The target is a CARD domain-containing protein from Percomorphaceae, with this sequence: MLTLQDRLLLVRTQFISRVSESVLDQLLDNLLERGVVNDEEMQSVRAKIRADKARDLIDTVRRKGTEAKVVLLTFVFLISGH

The starting binder is an antibody Fv, with these heavy (HC) and light (LC) chains: VH: QVQLQQSGPGLVKPSGTLSLTCAVSGASVGGIYLWSWVRQSPGRGLEWIGGIFLGSITNYSPSLKSRVTMSVDQPKNQFSLHLTSVTAADTAVYYCARWDGVFDYWGQGTLVTVSS VL: DIQLTQSPSSLSVSVGDRVTITCRASQALIGLLAWYQQKPGKAPKLLLYADDNLASGVPSRFSGSGSGTDFTLTISSLQPEDFATYYCQHLHPLIFFGGGTKVEIK

This is the structural model for those sequences.
Amino acid sequence: MLTLQDRLLLVRTQFISRVSESVLDQLLDNLLERGVVNDEEMQSVRAKIRADKARDLIDTVRRKGTEAKVVLLTFVFLISGH
Amino acid sequence: QVQLQQSGPGLVKPSGTLSLTCAVSGASVGGIYLWSWVRQSPGRGLEWIGGIFLGSITNYSPSLKSRVTMSVDQPKNQFSLHLTSVTAADTAVYYCARWDGVFDYWGQGTLVTVSS
Amino acid sequence: DIQLTQSPSSLSVSVGDRVTITCRASQALIGLLAWYQQKPGKAPKLLLYADDNLASGVPSRFSGSGSGTDFTLTISSLQPEDFATYYCQHLHPLIFFGGGTKVEIK
Repeated sequence: MLTLQDRLLLVRTQFISRVSESVLDQLLDNLLERGVVNDEEMQSVRAKIRADKARDLIDTVRRKGTEAKVVLLTFVFLISGH
Repeated sequence: QVQLQQSGPGLVKPSGTLSLTCAVSGASVGGIYLWSWVRQSPGRGLEWIGGIFLGSITNYSPSLKSRVTMSVDQPKNQFSLHLTSVTAADTAVYYCARWDGVFDYWGQGTLVTVSS
Repeated sequence: DIQLTQSPSSLSVSVGDRVTITCRASQALIGLLAWYQQKPGKAPKLLLYADDNLASGVPSRFSGSGSGTDFTLTISSLQPEDFATYYCQHLHPLIFFGGGTKVEIK
């Protein structure tokens, strides 16, 4: 059975290549509002530009708990079906 | 804490438009949640109709895509379903639901009957 | 699009029985699979998410297993409140439900 961490790895390149800066900022805001990430983690992510921001975000979430991983994996699939 | 309250007519004439609204309390409509509509007809089980996230990005079931639209009214904290050109096959119980990897909160359900 | 096929469509069982319900995907899933319980006149209730994780407040007699295309919901010892219809649901990339499995009293 693939772990959530492994599933996020499988979709990593797609996420980095497809997500816009403005959508990334909305995603960051919503992850903070849900409390699944904290401000310290996101300070470094916010300081980066699009591709590096996306890379840092997904790699950070891959180290977080189940809820954070489910939220991000969900988001990647929703933007893929769009 | 999160509650979804449905409203809309339960009887629609054939070829008409089914319109339902879901009022949300305890959470903000929008963001990365997928605010969805799901229906259930006798013998067909649960069918996801579509949803809206980030306040504007819609995903619709391929089988219904040509007849469905969804929208968010952020000031009222509501989201709505419109299904056009209805037939008897659209008779079902309609639910609004919030999806964040699973459907965690559901509306009360609205039986919509398509009949002359 | 990925189709979900649940089996059986219904079963008649007694309190205390071990119940196994299967959900088969038409192709391997990298997305999320969930299980729901629905009683007549009620909205579905989440049982399991992300394949085999128990939702909050769900009794430990419920468990999930499986990988790739084949997923299973197990009730280790059926209780009177477990008579219901069960649905699997996946995301990849759209949301689809299985056809349901009705669990009835024998």

The site is mostly helical. A hydrophobic patch around the target's V70, L73, F75, F77 and L78 is bordered by two arginines, R7 and R34. Binder residues always carry HC or LC here, unprefixed residues belong to the target, and each chain is numbered sequentially. All structures and binding effects below are computed, not measured.

## LC position 93

What does LC P93R do, replacing a CDR-L3 proline that rests on S80 and G81? The mutant is a better predicted binder and becomes the best design so far. Arginine touches G81 without forming a salt bridge, while HC N59 gains a hydrogen bond to H82. The benefit may come from freeing the loop of proline's constraint.

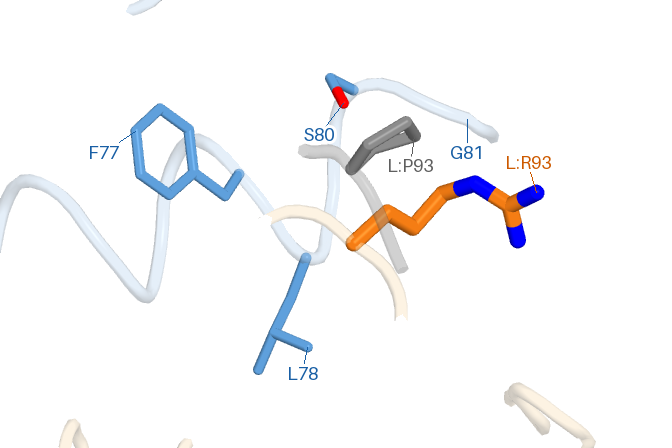
LC P93R near F77, L78, S80 and G81, with the old side chain gray, the new one orange and the target blue. Each close-up shows one of several predicted models, with close polar atoms joined by dashes; the text follows the consensus of the predictions, so the two can differ.

## Three loops at once

How does HC I32Q + HC D100I + LC H92V fare? HC I32 lies against L27, N30 and F75, HC D100 forms a salt bridge with R34, and LC H92 touches F77. Predicted affinity falls sharply. The mutant cannot be placed reliably on the target, perhaps because three contact points change together.

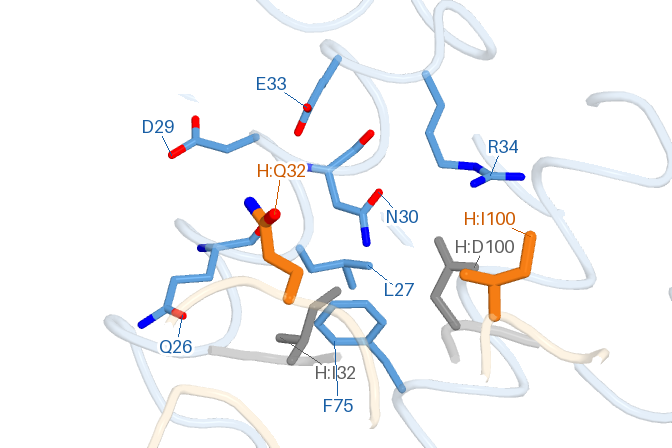
HC I32Q + HC D100I, with target residues including L27, N30, R34 and F75.

## Leucine, serine and tryptophan

What about HC I32L + HC F103S + LC N53W? HC I32 touches L27, N30 and F75, HC F103 has no lasting target contact, and LC N53 hydrogen-bonds to T66. This mutant ranks far better, and all three swaps are carried forward.

HC L32 additionally reaches L31, LC W53 lies against T66, and HC S103 stays off the target. Nearby, HC V102 now meets E67 and V70. Improved hydrophobic packing is plausible, but no single swap can take the credit.

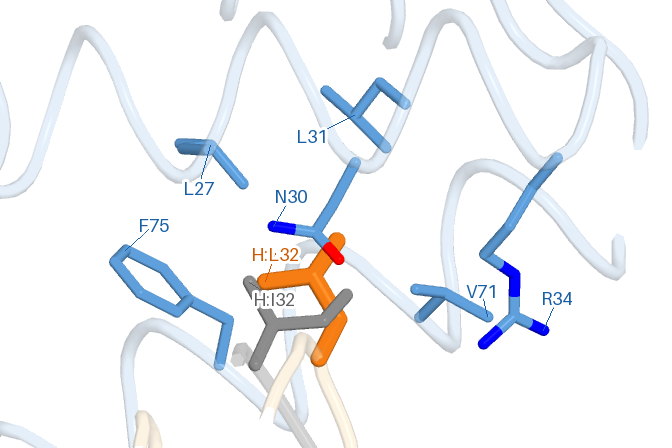
HC I32L near L27, N30, L31 and F75, with the old binder laid onto the new pose.

## CDR-H2 and CDR-H3

Next, what comes of HC F53W + HC L54G + HC V102D? HC F53 sits on F75, L78 and I79, HC L54 on F75, and HC V102 on E67, V70 and V71. The result is a much poorer predicted binder. Tryptophan loses I79, glycine makes no steady contact, and aspartate brings a negative charge beside E67. Lost packing and repulsion could both contribute.

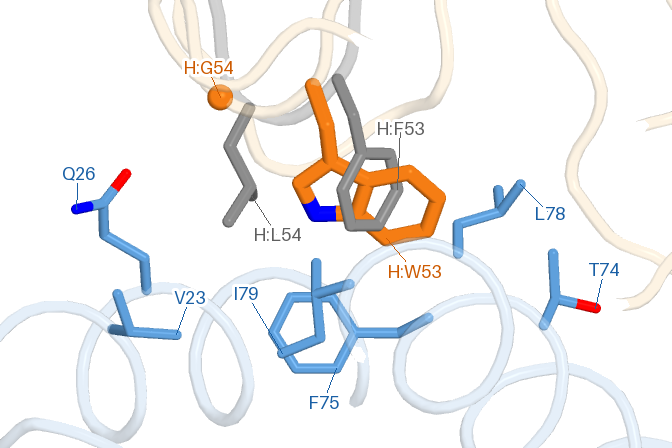
HC F53W + HC L54G, with Q26, F75, L78 and I79.

## Back to LC 93

Where does LC R93L lead, given that the arginine now only grazes F77, L78 and S80? It ranks about the same, so arginine stays. Leucine settles on S80 and G81. The tie suggests that the earlier gain did not depend on positive charge.

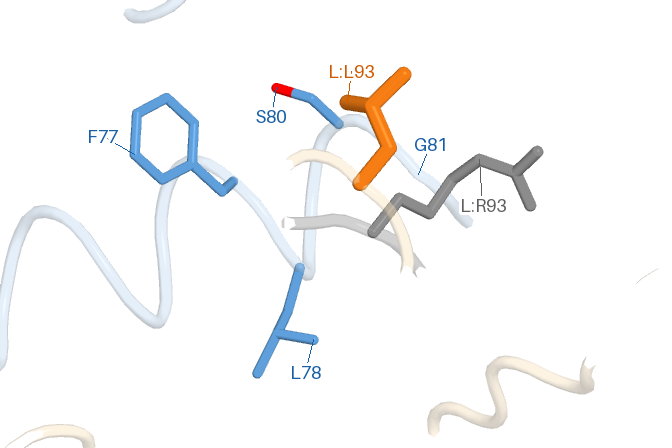
LC R93L beside F77, L78, S80 and G81.

## Two glycines and a tyrosine

What happens with HC G31H + LC G31Q + LC Y49F? HC G31 brushes N30, LC G31 brushes R7 and F77, and LC Y49 contacts T66 and V70. The combination is predicted to destabilize the complex greatly.

Histidine hardly reaches the target, glutamine touches F77 and bonds to R7 through its backbone, and phenylalanine loses T66. Replacing glycines may strain the loops, though the swaps cannot be separated.

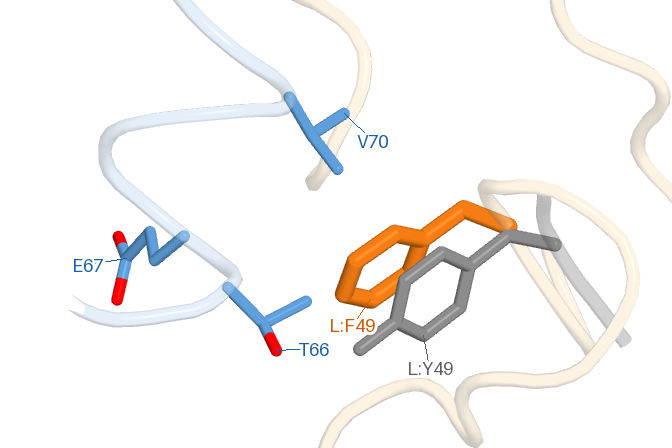
LC Y49F near T66, E67 and V70.

## LC position 29

How does LC L29I fare, at a position with no steady target contact? Predicted affinity rises, making this the best design so far. Isoleucine stays off the target too, but its neighbor LC I30 gains L10 and HC W99 regains a contact with T74. The effect is presumably indirect, perhaps through the shape of CDR-L1.

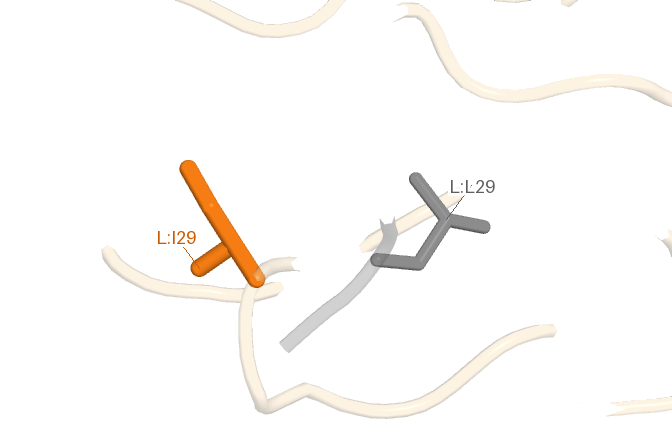
LC L29I, with no target residue close enough to be drawn.

## LC position 50

What does LC A50I do where a small alanine meets V70? The mutant is inferior by the score. Isoleucine adds L4 and R7, but contacts with T74, L10 and G81 disappear elsewhere. The extra bulk may nudge the binder out of register.

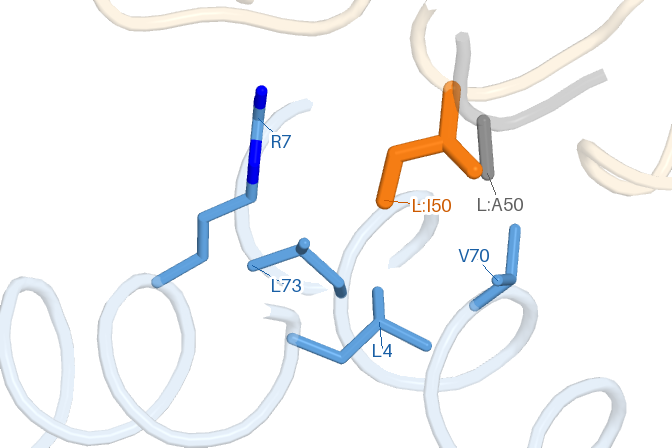
LC A50I among L4, R7, V70 and L73.

## LC position 92

And LC H92V alone, replacing the histidine that lies against F77? It ranks worse. Valine only skims F77 and L78, probably being too short to replace the ring's contact.

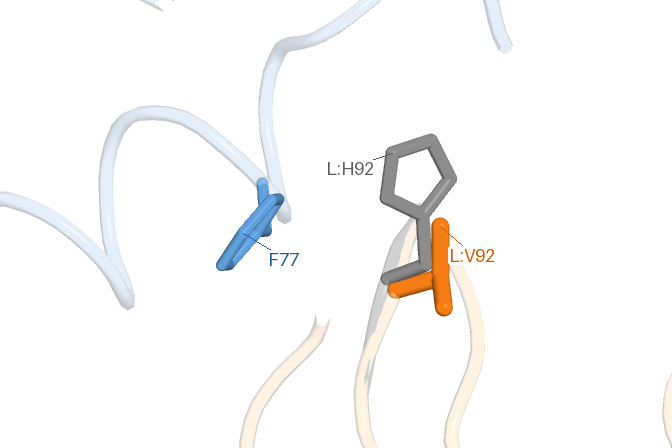
LC H92V next to F77.

## LC position 91

What follows from LC L91P, where leucine spans T74, F77 and L78? Predicted affinity falls. Proline loses T74 and scarcely reaches the other two. A new backbone hydrogen bond between LC R93 and F77 apparently cannot repay that packing.

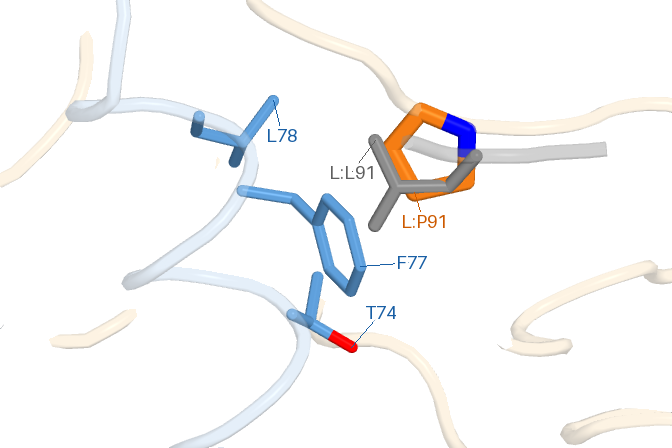
LC L91P with T74, F77 and L78.

## Three polar side chains

How about HC D100S + LC I30Q + LC W53R? HC D100 pairs with R34, LC I30 touches R7, L10 and F77, and LC W53 rests on T66. This is a poorer predicted binder.

Serine gives up the salt bridge, glutamine keeps only a backbone hydrogen bond to R7, and arginine still meets T66. The lost charge pair is a likely contributor, although it is not isolated here.

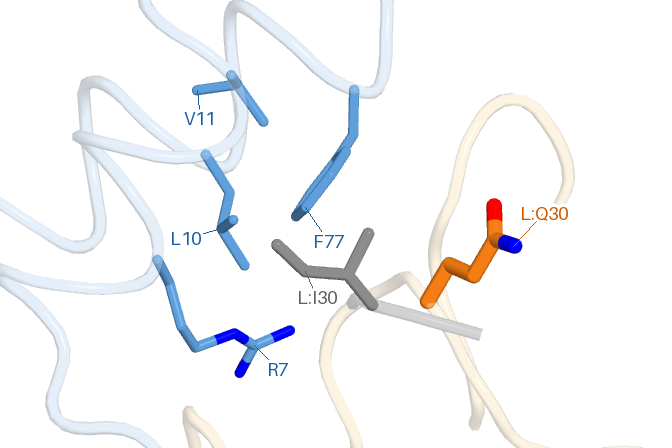
LC I30Q near R7, L10, V11 and F77.

## HC position 34

What does HC L34I change, where leucine contacts L78? Predicted affinity is essentially unchanged, and leucine is kept. Isoleucine holds L78 and adds F75, so either aliphatic shape seems to serve.

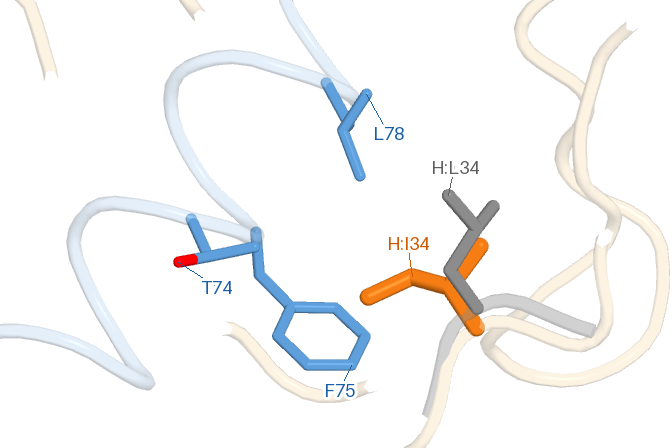
HC L34I beside T74, F75 and L78.

## HC position 100

What happens when HC D100L alone replaces the salt-bridge partner of R34? The swap is predicted to destabilize the complex. Leucine finds V71, but the charge pair goes, along with a backbone hydrogen bond from HC L32 to R34. All three mutants lacking this aspartate lose ground, which suggests its charge matters.

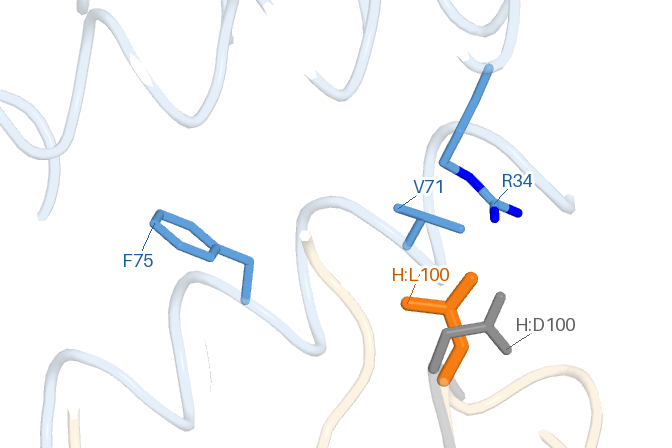
HC D100L with R34, V71 and F75.

## HC position 32

How does HC L32Y fare, where leucine touches L27, N30, L31, R34 and F75? It ranks worse. Tyrosine loses L27, L31 and the backbone bond to R34. The spot seems to suit a compact aliphatic group over a large ring.

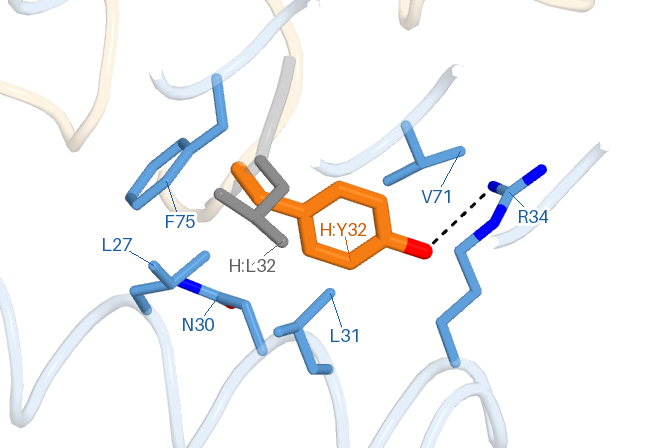
HC L32Y among L27, N30, L31, R34 and F75.

## LC position 30

What comes of LC I30N, at an isoleucine touching R7, L10 and F77? The two designs are about level by the score, and isoleucine stays. Asparagine retains only a glancing contact with F77, so the original packing may contribute little.

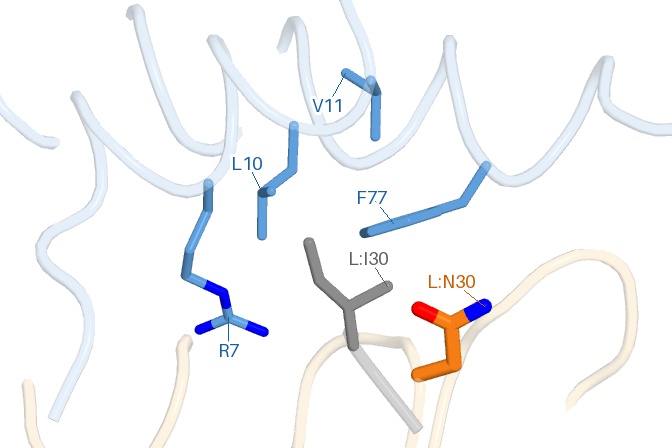
LC I30N near R7, L10, V11 and F77.

## HC position 33

And HC Y33L, replacing a tyrosine that lies along R34? Predicted affinity drops. Leucine still touches R34, but the HC L32 backbone bond to it is lost. An aromatic ring may hold the arginine in place better.

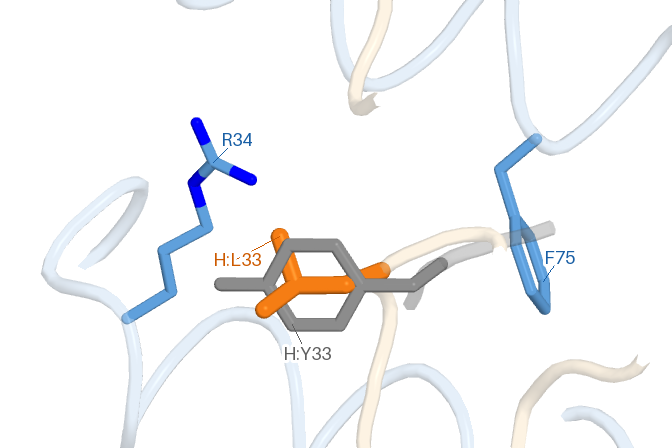
HC Y33L with R34 and F75.

## CDR-L1 and the framework

What does LC G31L + LC L32V + LC Y49W do? LC G31 bonds to R7 through its backbone, LC L32 covers L73, T74 and F77, and LC Y49 touches V70. The mutant is far inferior by the score.

LC L31 takes over the contacts of LC L32, whose replacement barely reaches R7, and tryptophan spreads across T66, E67 and V70. The loop may be displaced, but no swap can be singled out.

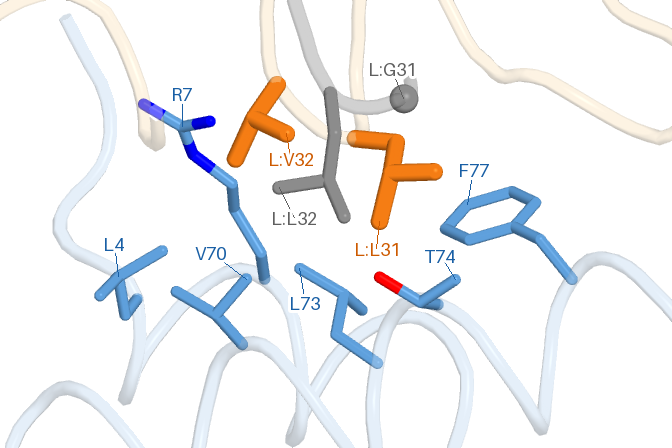
LC G31L + LC L32V, with target residues including R7, L73, T74 and F77.

## HC position 99

What is the effect of HC W99Q, where tryptophan leans on T74? It gives a poorer predicted binder. Glutamine makes no steady contact, and the binder's contacts with Q26, L10 and V70 fade too. The large ring may help support the surrounding loops.

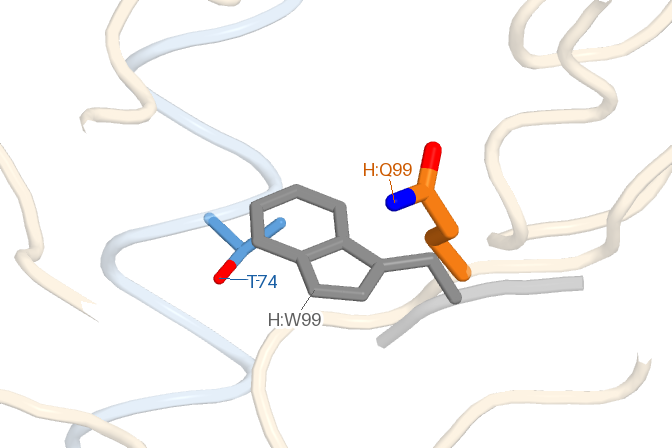
HC W99Q next to T74.

## What this target wants

The best design overall carries HC I32L + HC F103S + LC L29I + LC N53W + LC P93R. It ranks far better than the start, and its interface is predicted with confidence.

Its sequences are: VH: QVQLQQSGPGLVKPSGTLSLTCAVSGASVGGLYLWSWVRQSPGRGLEWIGGIFLGSITNYSPSLKSRVTMSVDQPKNQFSLHLTSVTAADTAVYYCARWDGVSDYWGQGTLVTVSS VL: DIQLTQSPSSLSVSVGDRVTITCRASQAIIGLLAWYQQKPGKAPKLLLYADDWLASGVPSRFSGSGSGTDFTLTISSLQPEDFATYYCQHLHRLIFFGGGTKVEIK

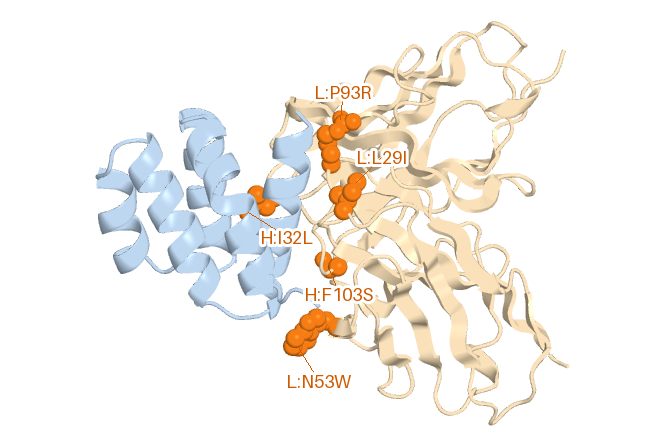
The final complex, with the target pale blue, the binder pale orange and side chains that differ from the start as orange spheres.

The predictions favor well-fitted side chains across the hydrophobic patch: leucine at HC 32 and LC 91, and rings at HC 99 and LC 92. Around R34, they favor aspartate at HC 100 and tyrosine at HC 33. LC 50 does better small, and isoleucine at LC 29 helps without touching the target. HC F53, HC V102 and LC L32 also cover the patch, though they were changed only in combinations, and LC D51 pairs with R7 but was never varied.

There is latitude elsewhere: HC 34 accepts leucine or isoleucine, LC 30 accepts asparagine, and LC 93 does better with arginine or leucine than with proline. The predictions argue against removing the R34 salt bridge or adding bulk at HC 32 or LC 50. On weaker evidence from combined swaps, they also disfavor placing an acid beside E67 or replacing the glycine at LC 31.